# Side-chain replacements in a nanobody designed against a GntR regulator

The target was a GntR family transcriptional regulator from Clostridium algidicarnis.

Target sequence: MLDLNSDKSIYIQISDTIENEILKGNLKEDDRSPSTNEFAKIYKINPATAGKGLNILVEEEILYKKRGIGMFVAKGARDKILKKRQEAFFKETIPELIREAKMLEVKDSEIIKVIENYNGGEG

Starting nanobody, numbered sequentially along the chain: QVQLQESGGGLVQPGGSLRLSCAASGLTSTNNLMSWYRQAPGKERELVATTDYDESYTQYADSVKGRFTISRDNAKNTVSLQMNSLKPEDTAVYYCNLDVVEGGDFYHYWGQGTQVTVSS

Backbone model:
């Protein structure tokens, strides 16, 4: 979900979209990920920005480098992404939702009802 | 949704040639890389060649430089791999791969693979 008009930094969006392919199972352990220059080319963005997004994943050991060959999906990458995303969900996403709900005077029961009735059809 | 279909594999003598082809049905974005990978029994999958939409960026594995040529026919959304001077070491399943950005989202697709066997 790269959105150049978003408040979210482009390099974080690049990191997130790669993580999504890993979560979906489309990019598997030891698969080659496109390089910094290759991502920059297909996203039509500055190589420094693409590199920043990929380096986040390397520092988090979601990707690893083989010198002269490229970047690859690390062992256990999917589990690390899930853990990180779950922590961010409860530490950031849920509090932000609660703050907005309070500002709008939305009752907790209304939120719970929407959650219970949602079947996730739009993913 | 994009689907990749490889063809052109087979049995060939050392020193011979084969041409692999991969058709990408459903591909509409020009912001893509098409690649060939290969996996020999008991070995990790390795990049063989990659190229972008207009072939301004092309990369080859050192082991195939000068023998293999990647090319595209964008009217048919097809990537081809011309393999010359084949060696027994080139025996592997060859996979087509597509990395594409569409609507700001990144997608990663694999074909089912085609067997190349170079008899020693």
């Amino acid at each position: 979900m790269l959105d150049l008009n978003s408040d979210k930094s482009i390099y974080i969006q690049i990191s997130d979209t790669i993580e999504n392919e890993i979560l979906k199972g489309n990019l598997k352990e030891d698969d080659r990920s496109p390089s910094t220059n290759e991502f920059a080319k297909i996203y039509k963005i500055n190589p420094a920005t693409a590199g920043k997004g990929l380096n986040i994943l390397v520092e988090e050991e979601i990707l690893y480098k083989k010198r002269g060959i490229g970047m690859f999906v690390a062992k256990g990458a999917r589990d690390k992404i899930l853990k990180k995303r779950q922590e961010a969900f409860f530490k950031e996403t849920i509090p932000e939702l609660i703050r907005e709900a309070k500002m709008l005077e939305v009752k907790d029961s209304e939120i719970i009802k929407v959650i219970e009735n949602y079947n996730g059809g739009e993913g | 949704q994009v689907q990749l279909q490889e063809s052109g594999g087979g049995l060939v003598q050392p020193g011979g040639s084969l041409r692999l082809s991969c058709a990408a049905s459903g591909l509409t974005s020009t912001n893509n890389l098409m690649s060939w990978y290969r996996q020999a029994p008991g070995k990790e999958r390795e990049l063989v060649a990659t190229t972008d939409y207009d072939e301004s960026y092309t990369q080859y594995a050192d082991s195939v430089k000068g023998r293999f040529t990647i090319s595209r026919d964008n009217a048919k959304n097809t990537v081809s791999l011309q393999m010359n001077s084949l060696k027994p070491e080139d025996t592997a399943v060859y996979y087509c791969n597509l990395d594409v950005v569409e609507g700001g989202d990144f997608y990663h697709y694999w074909g089912q693979g085609t067997q190349v066997t170079v008899s020693s």

Every structure and binding outcome described here came from computer prediction rather than measurement.

## Trial 1

Think of p.Tyr57Met with p.Phe106Tyr as a predicted upgrade to binding. In CDR2, Met57 gave up the tyrosine's hydrogen bond to target Glu38 but still lay against Glu38 and Lys41, and also reached Asn37. In CDR3, Tyr106 kept the phenylalanine's contacts with target Glu21, Pro34 and Phe39, traded Ile42 and Tyr43 for Ile18, and hydrogen-bonded through its backbone to Thr17. Binder Asp54 also gained a salt bridge to target Lys41.

A tyrosine plausibly suited this partly greasy, partly polar patch, though neither replacement was tested alone. The pair became the current lead.

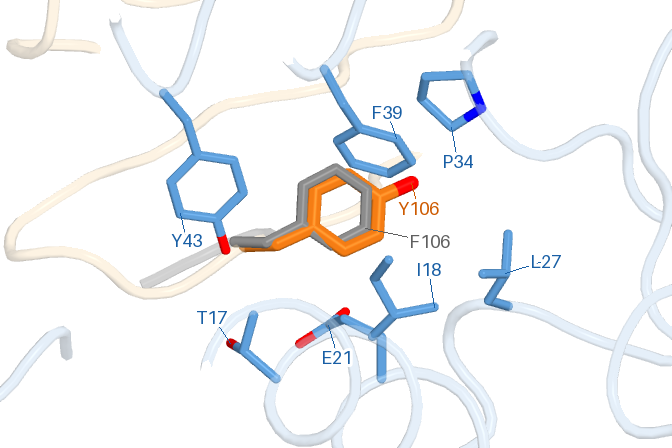
The p.Phe106Tyr replacement, with the old side chain in gray, the new one in orange, and target residues including Ile18, Glu21, Pro34 and Phe39 in blue. Dashes in these pictures mark polar contacts in a single prediction; some don't hold up in repeat predictions, and the text doesn't count them.

## Trial 2

The predicted affinity conferred by p.Asn32Tyr and p.Tyr107Lys roughly equaled that of the current lead. Before and after, position 32 in CDR1 only grazed target Ile42, and position 107 in CDR3 only brushed target Glu21 and Lys24.

Nearby, binder Asn31 and Tyr37 gained hydrogen bonds to the target's backbone. However, Asn31 lost its packing on target Ile42, binder Asp105 lost its packing on target Met1, and binder Arg45 came close to the like-charged target Lys28. Gains and losses may have canceled, and the lead stayed.

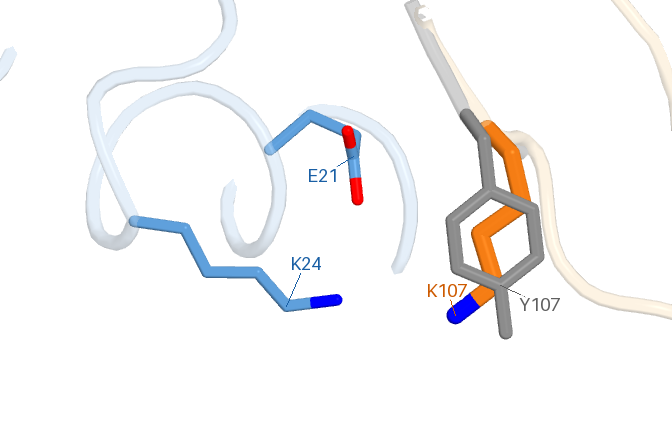
The p.Tyr107Lys replacement beside target Glu21 and Lys24.

## Trial 3

With p.Asp105Asn, predicted binding improved relative to the current lead. This CDR3 aspartate had rested on target Met1 and hydrogen-bonded to its backbone. The asparagine did neither, lightly touching target Thr17 and Tyr43 instead, while binder Gly104 formed a backbone-to-backbone hydrogen bond with Met1.

Removing a charge while keeping nearly the same shape may have let the loop settle more comfortably. This variant became the current lead.

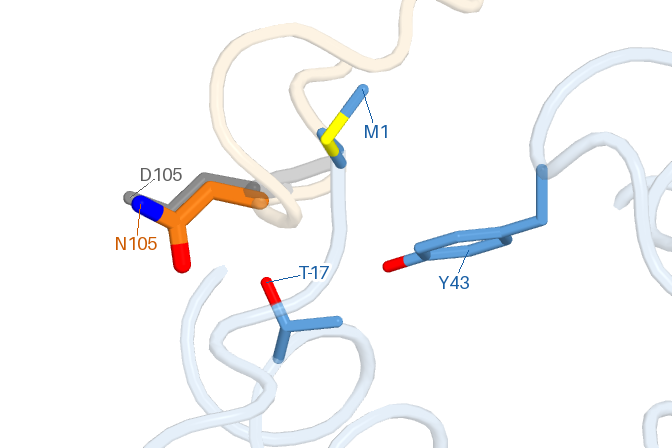
The p.Asp105Asn replacement with target Met1, Thr17 and Tyr43.

## Trial 4

The p.Asn32Tyr variant, set against the current lead, was a weaker binder in the prediction. Like the asparagine, the ring made only glancing contact with target Ile42. As in Trial 2, neighboring binder Asn31 gained a hydrogen bond to the backbone of target Lys41 and stopped packing against Ile42.

The extra bulk seemed to disturb a useful neighbor while adding little of its own. Asn32 was kept.

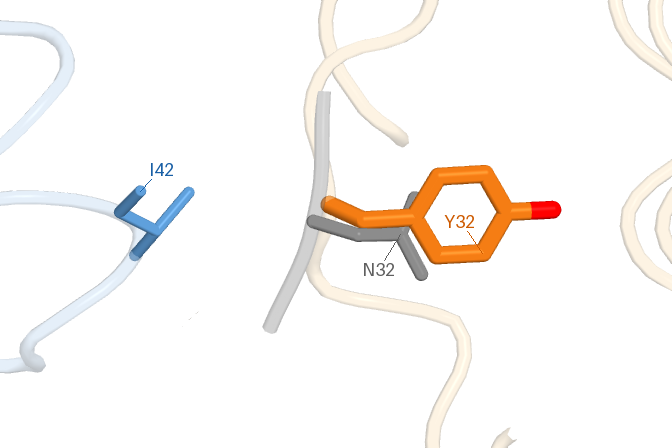
The p.Asn32Tyr replacement next to target Ile42.

## Trial 5

Think of p.Leu33Val with p.Glu102Asp as a large downgrade to predicted binding. The variant could not be placed reliably on the target. In the lead, Leu33 of CDR1 had nestled against target Pro34, Glu38 and Ile42, whereas Glu102 of CDR3 had no consistent partner.

Both replacements shortened a side chain. The valine's reduced reach was the likelier problem, but an effect of the aspartate on loop shape could not be excluded. Neither was retained.

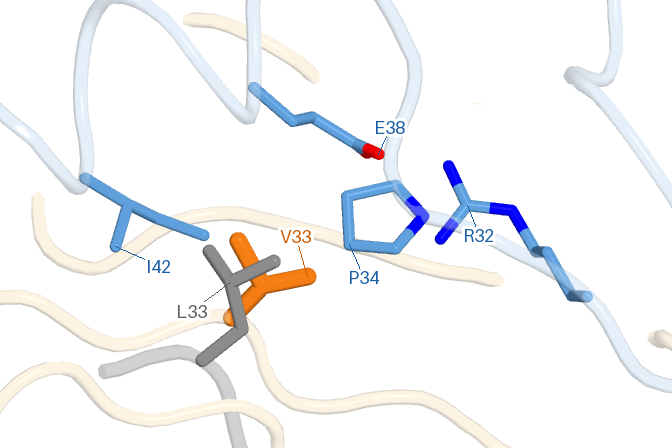
The p.Leu33Val replacement among target Arg32, Pro34, Glu38 and Ile42.

## Trial 6

The computed affinity conferred by p.Gly103Asn was about level with that of the current lead. The CDR3 glycine had only skimmed target Met1, and the asparagine found no lasting contact. The position apparently had room for a small polar side chain but offered it no partner. The lead was unchanged.

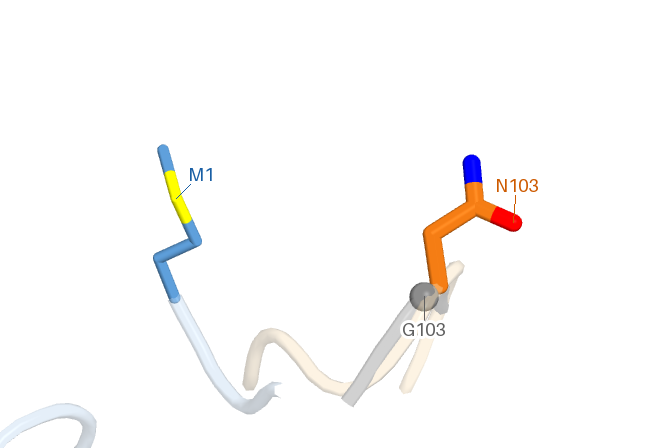
The p.Gly103Asn replacement near target Met1.

## Trial 7

With p.Asn32Gly and p.Asn105Tyr, predicted binding deteriorated relative to the current lead. Gly32 remained marginal to target Ile42. Tyr105 left the asparagine's light contacts with target Thr17 and Tyr43 to lie against Met1, and binder Gly104 lost its backbone hydrogen bond to that methionine. Binder Asp52 gained packing against target Lys41.

The ring may have displaced CDR3, or the glycine may have loosened CDR1. The pair was dropped.

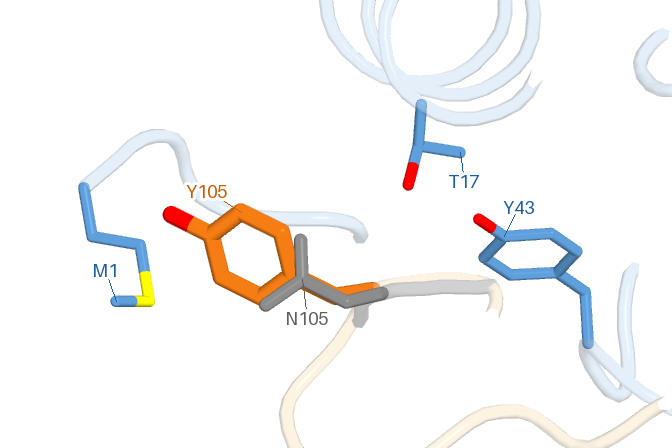
The p.Asn105Tyr replacement with target Met1, Thr17 and Tyr43.

## Trial 8

The p.Tyr106Trp variant, set against the current lead, was predicted to be a far weaker binder. Tyr106 had been surrounded by target Thr17, Ile18, Glu21, Pro34, Phe39 and Tyr43, with a backbone hydrogen bond to Thr17. With tryptophan, no dependable binding pose emerged.

Because this replacement came alone, it showed that being aromatic was not enough. A pocket that accepted phenylalanine and tyrosine was probably too tight, or unsuitably shaped, for a fused double ring. Tyr106 stayed.

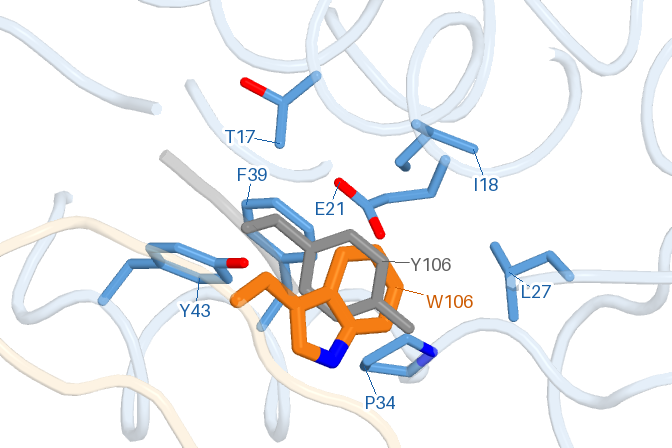
The p.Tyr106Trp replacement amid target Thr17, Ile18, Glu21, Pro34, Phe39 and Tyr43.

## Trial 9

Think of p.Ser56Arg with p.Gly104Tyr as a roughly neutral change for predicted binding. Ser56 in CDR2 had hydrogen-bonded to target Lys41, while the arginine, sharing that lysine's positive charge, held no stable contact. Tyr104 in CDR3 kept the glycine's backbone hydrogen bond to target Tyr43, lost the one to Met1, and leaned on Leu2 and Gln13.

New packing may have offset the lost hydrogen bonds. The lead did not change.

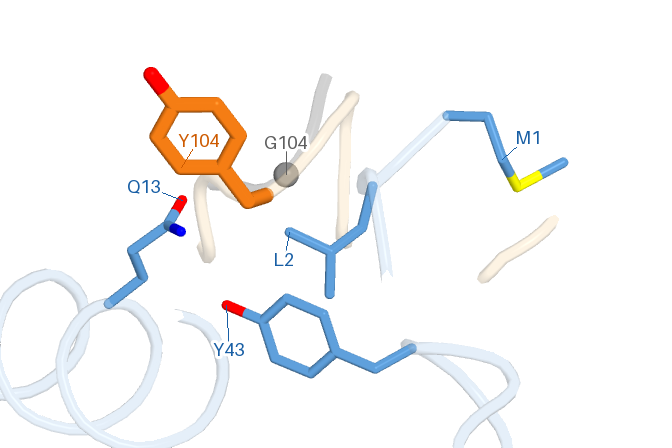
The p.Gly104Tyr replacement with target Met1, Leu2, Gln13 and Tyr43.

## Trial 10

The predicted affinity conferred by p.Gln59Ser and p.Tyr106Ile trailed that of the current lead by a wide margin. The resulting complex was too uncertain to read contacts from. Gln59 in CDR2 had only brushed target Arg32 and Glu38, whereas Tyr106 had filled the pocket around target Ile18, Pro34 and Phe39.

Isoleucine is hydrophobic, but its short, branched shape probably could not stand in for a flat ring. The serine's share of the loss remained unknown, and both were discarded.

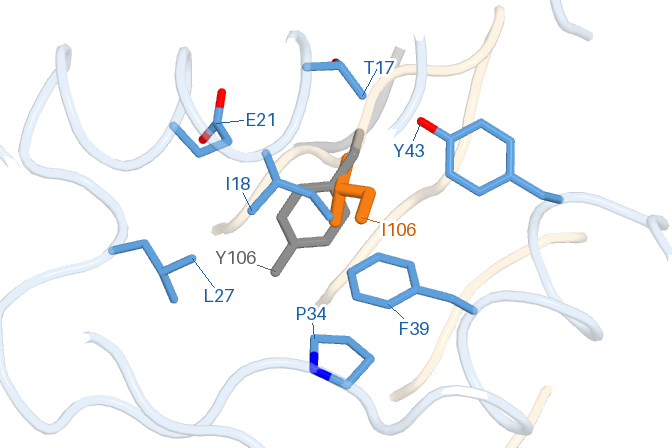
The p.Tyr106Ile replacement, overlaid on the earlier design's pose, with target residues including Ile18, Pro34, Phe39 and Tyr43.

## Trial 11

With p.Leu33His and p.Gly103Met, predicted binding deteriorated sharply relative to the current lead. His33 still met target Glu38 and Ile42 but lost the leucine's contact with Pro34. Met103 only grazed target Leu2, much as the glycine had grazed Met1. In the framework, binder Tyr37 stopped packing against target Arg32.

Together with Trial 5, this suggested that leucine's nonpolar shape and reach mattered at position 33, though neither trial isolated it. The lead stood.

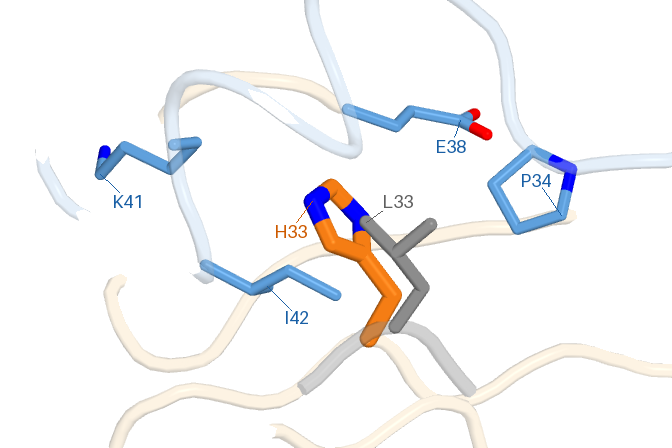
The p.Leu33His replacement facing target Pro34, Glu38, Lys41 and Ile42.

## Trial 12

The variant carrying p.Gly103Asp and p.His108Arg, set against the current lead, was a stronger binder in the model. Arg108 in CDR3 preserved the histidine's packing on target Asn26 and Leu27 and its backbone hydrogen bond to Glu21. It added a hydrogen bond from its own backbone to Asn26, and another from its side chain to the backbone of target Arg32. Asp103 only skimmed target Leu2, and binder Gly104 lost its backbone bond to target Met1.

The contacts pointed toward arginine's long reach, although the aspartate could also have contributed. Both replacements entered the current lead.

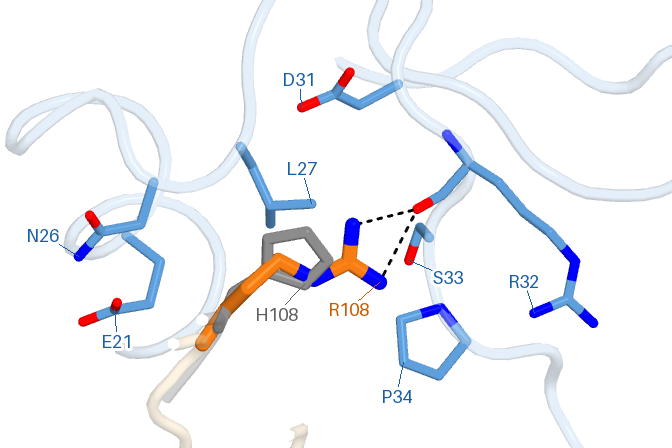
The p.His108Arg replacement with target residues including Glu21, Asn26, Leu27 and Arg32.

## Trial 13

Think of p.Asp54Gly with p.Tyr106Ile as a major predicted downgrade to binding. No trustworthy pose was found. Asp54 in CDR2 had formed a salt bridge with target Lys41, which glycine could not supply. Tyr106, by now also touching target Leu27 and hydrogen-bonding through its backbone to Tyr43, again gave way to a smaller, branched residue.

The echo of Trial 10 cast suspicion on the isoleucine and left the salt bridge's worth unresolved. Neither replacement was kept.

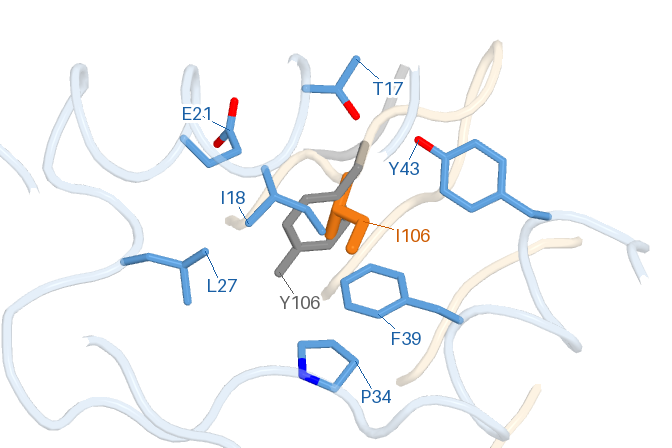
The p.Tyr106Ile replacement, superimposed on the earlier design's pose, among target residues including Ile18, Leu27, Phe39 and Tyr43.

## Trial 14

The expected affinity conferred by p.Arg108Lys trailed that of the current lead. Lysine still lay against target Asn26 and Leu27 and kept the backbone hydrogen bond to Glu21, but the bonds to Asn26 and to the backbone of target Arg32 disappeared.

Positive charge alone was therefore insufficient. Arginine's broad, flat guanidinium group probably offered a hydrogen-bonding geometry that lysine's amine could not match. Arg108 remained.

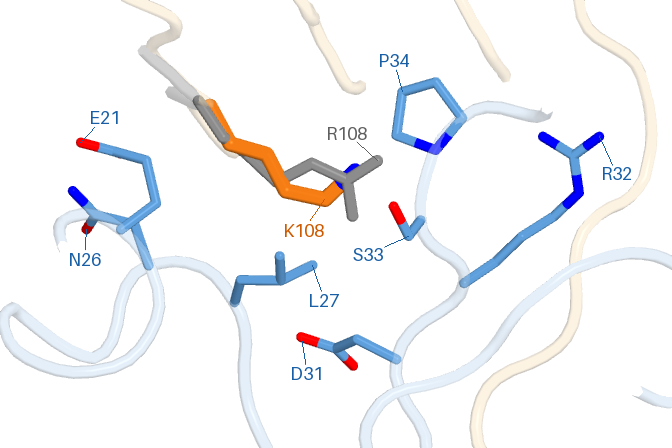
The p.Arg108Lys replacement beside target Glu21, Asn26, Leu27 and Arg32.

## Trial 15

With p.Asn31Ser and p.Arg108His, modeled binding deteriorated relative to the current lead. Asn31 in CDR1 had packed against target Ile42 and Lys44 and hydrogen-bonded to Lys44. The shorter serine kept to Ile42, bonding to its backbone, and lost Lys44. His108 gave up the same hydrogen bonds to target Asn26 and Arg32 that lysine had.

This fitted a preference for arginine, though the serine may have shared responsibility. The pair was set aside.

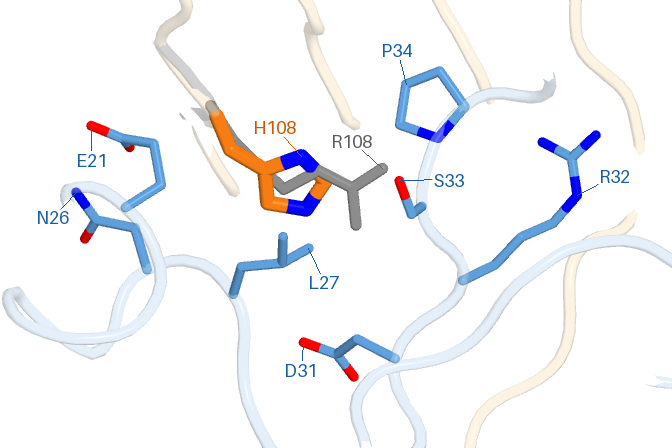
The p.Arg108His replacement with target Glu21, Asn26, Leu27 and Arg32.

## Trial 16

The variant carrying p.Asp99Glu and p.Tyr106Met, set against the current lead, was computed to be a much weaker binder. Its position on the target was left uncertain. Asp99 in CDR3 had rested against target Pro34, which also lined the pocket holding binder Tyr106.

The longer glutamate may have crowded that spot, and flexible methionine may have filled the pocket less well than a rigid ring. The two effects could not be separated, and the lead was retained.

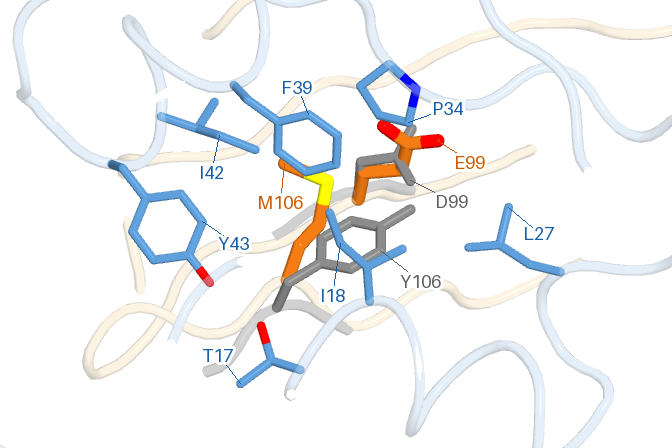
The p.Tyr106Met and p.Asp99Glu replacements, laid over the earlier design's pose, with target residues including Ile18, Pro34, Phe39 and Tyr43.

## Trial 17

Think of p.Asp54Gln with p.Asp103Ile as a steep downgrade to predicted binding. This variant also lacked a credible pose. Neutral glutamine could not reproduce the salt bridge from Asp54 to target Lys41, and isoleucine replaced an aspartate that had only grazed target Leu2.

Those contacts did not fully explain so large a loss. A bulky hydrophobic residue at 103, also present in Trial 11, may have disturbed CDR3. Neither replacement was carried forward.

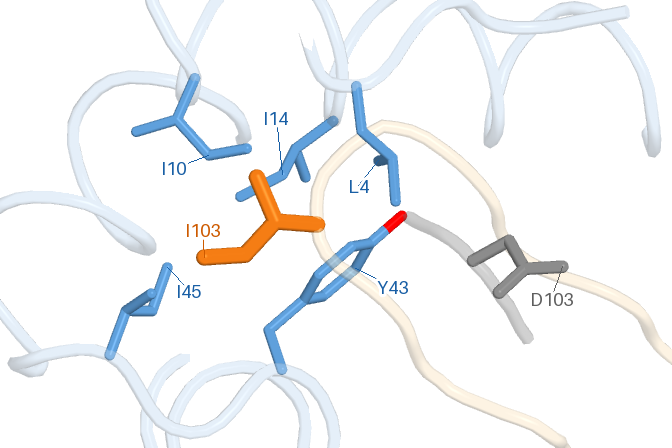
The p.Asp103Ile replacement, overlaid on the earlier design's pose, with target Leu4, Ile10, Ile14, Tyr43 and Ile45.

## The best design and what the target wants

The best design was the lead from Trial 12, carrying p.Tyr57Met, p.Gly103Asp, p.Asp105Asn, p.Phe106Tyr and p.His108Arg. It was predicted to bind far better than the starting nanobody, with a confidently modeled interface.

Final sequence: QVQLQESGGGLVQPGGSLRLSCAASGLTSTNNLMSWYRQAPGKERELVATTDYDESMTQYADSVKGRFTISRDNAKNTVSLQMNSLKPEDTAVYYCNLDVVEDGNYYRYWGQGTQVTVSS

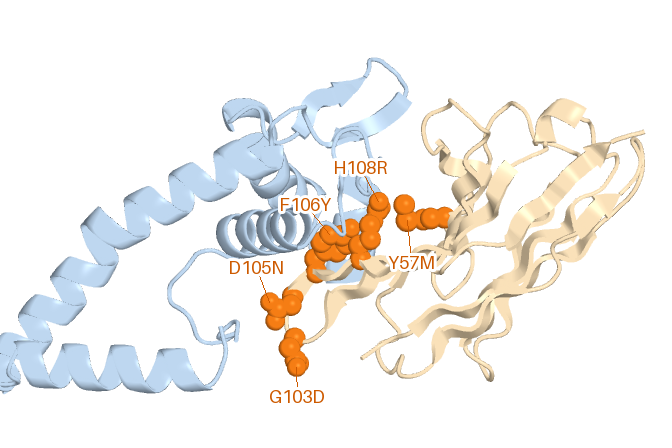
The whole final complex, with the target in pale blue, the binder in pale orange, and side chains that differ from the start as orange spheres.

Above all, the predictions favored a single aromatic ring at binder position 106, seated among target Ile18, Pro34, Phe39 and Tyr43. They also favored arginine at 108, reaching the backbone of target Arg32, and neutral asparagine over aspartate at 105.

Around target Glu38 and Ile42, the favored design used nonpolar Leu33, Met57 and Val101. It met target Lys41 with acidic Asp52 and Asp54 and polar Ser56, and target Lys44 with Asn31. None of these residues was tested in isolation.

The predictions argued most directly against tryptophan at 106, lysine at 108 and tyrosine at 32. On the less certain evidence of paired replacements, they also discouraged non-aromatic residues at 106, replacing Leu33, removing the charge at 54 and adding hydrophobic bulk at 103.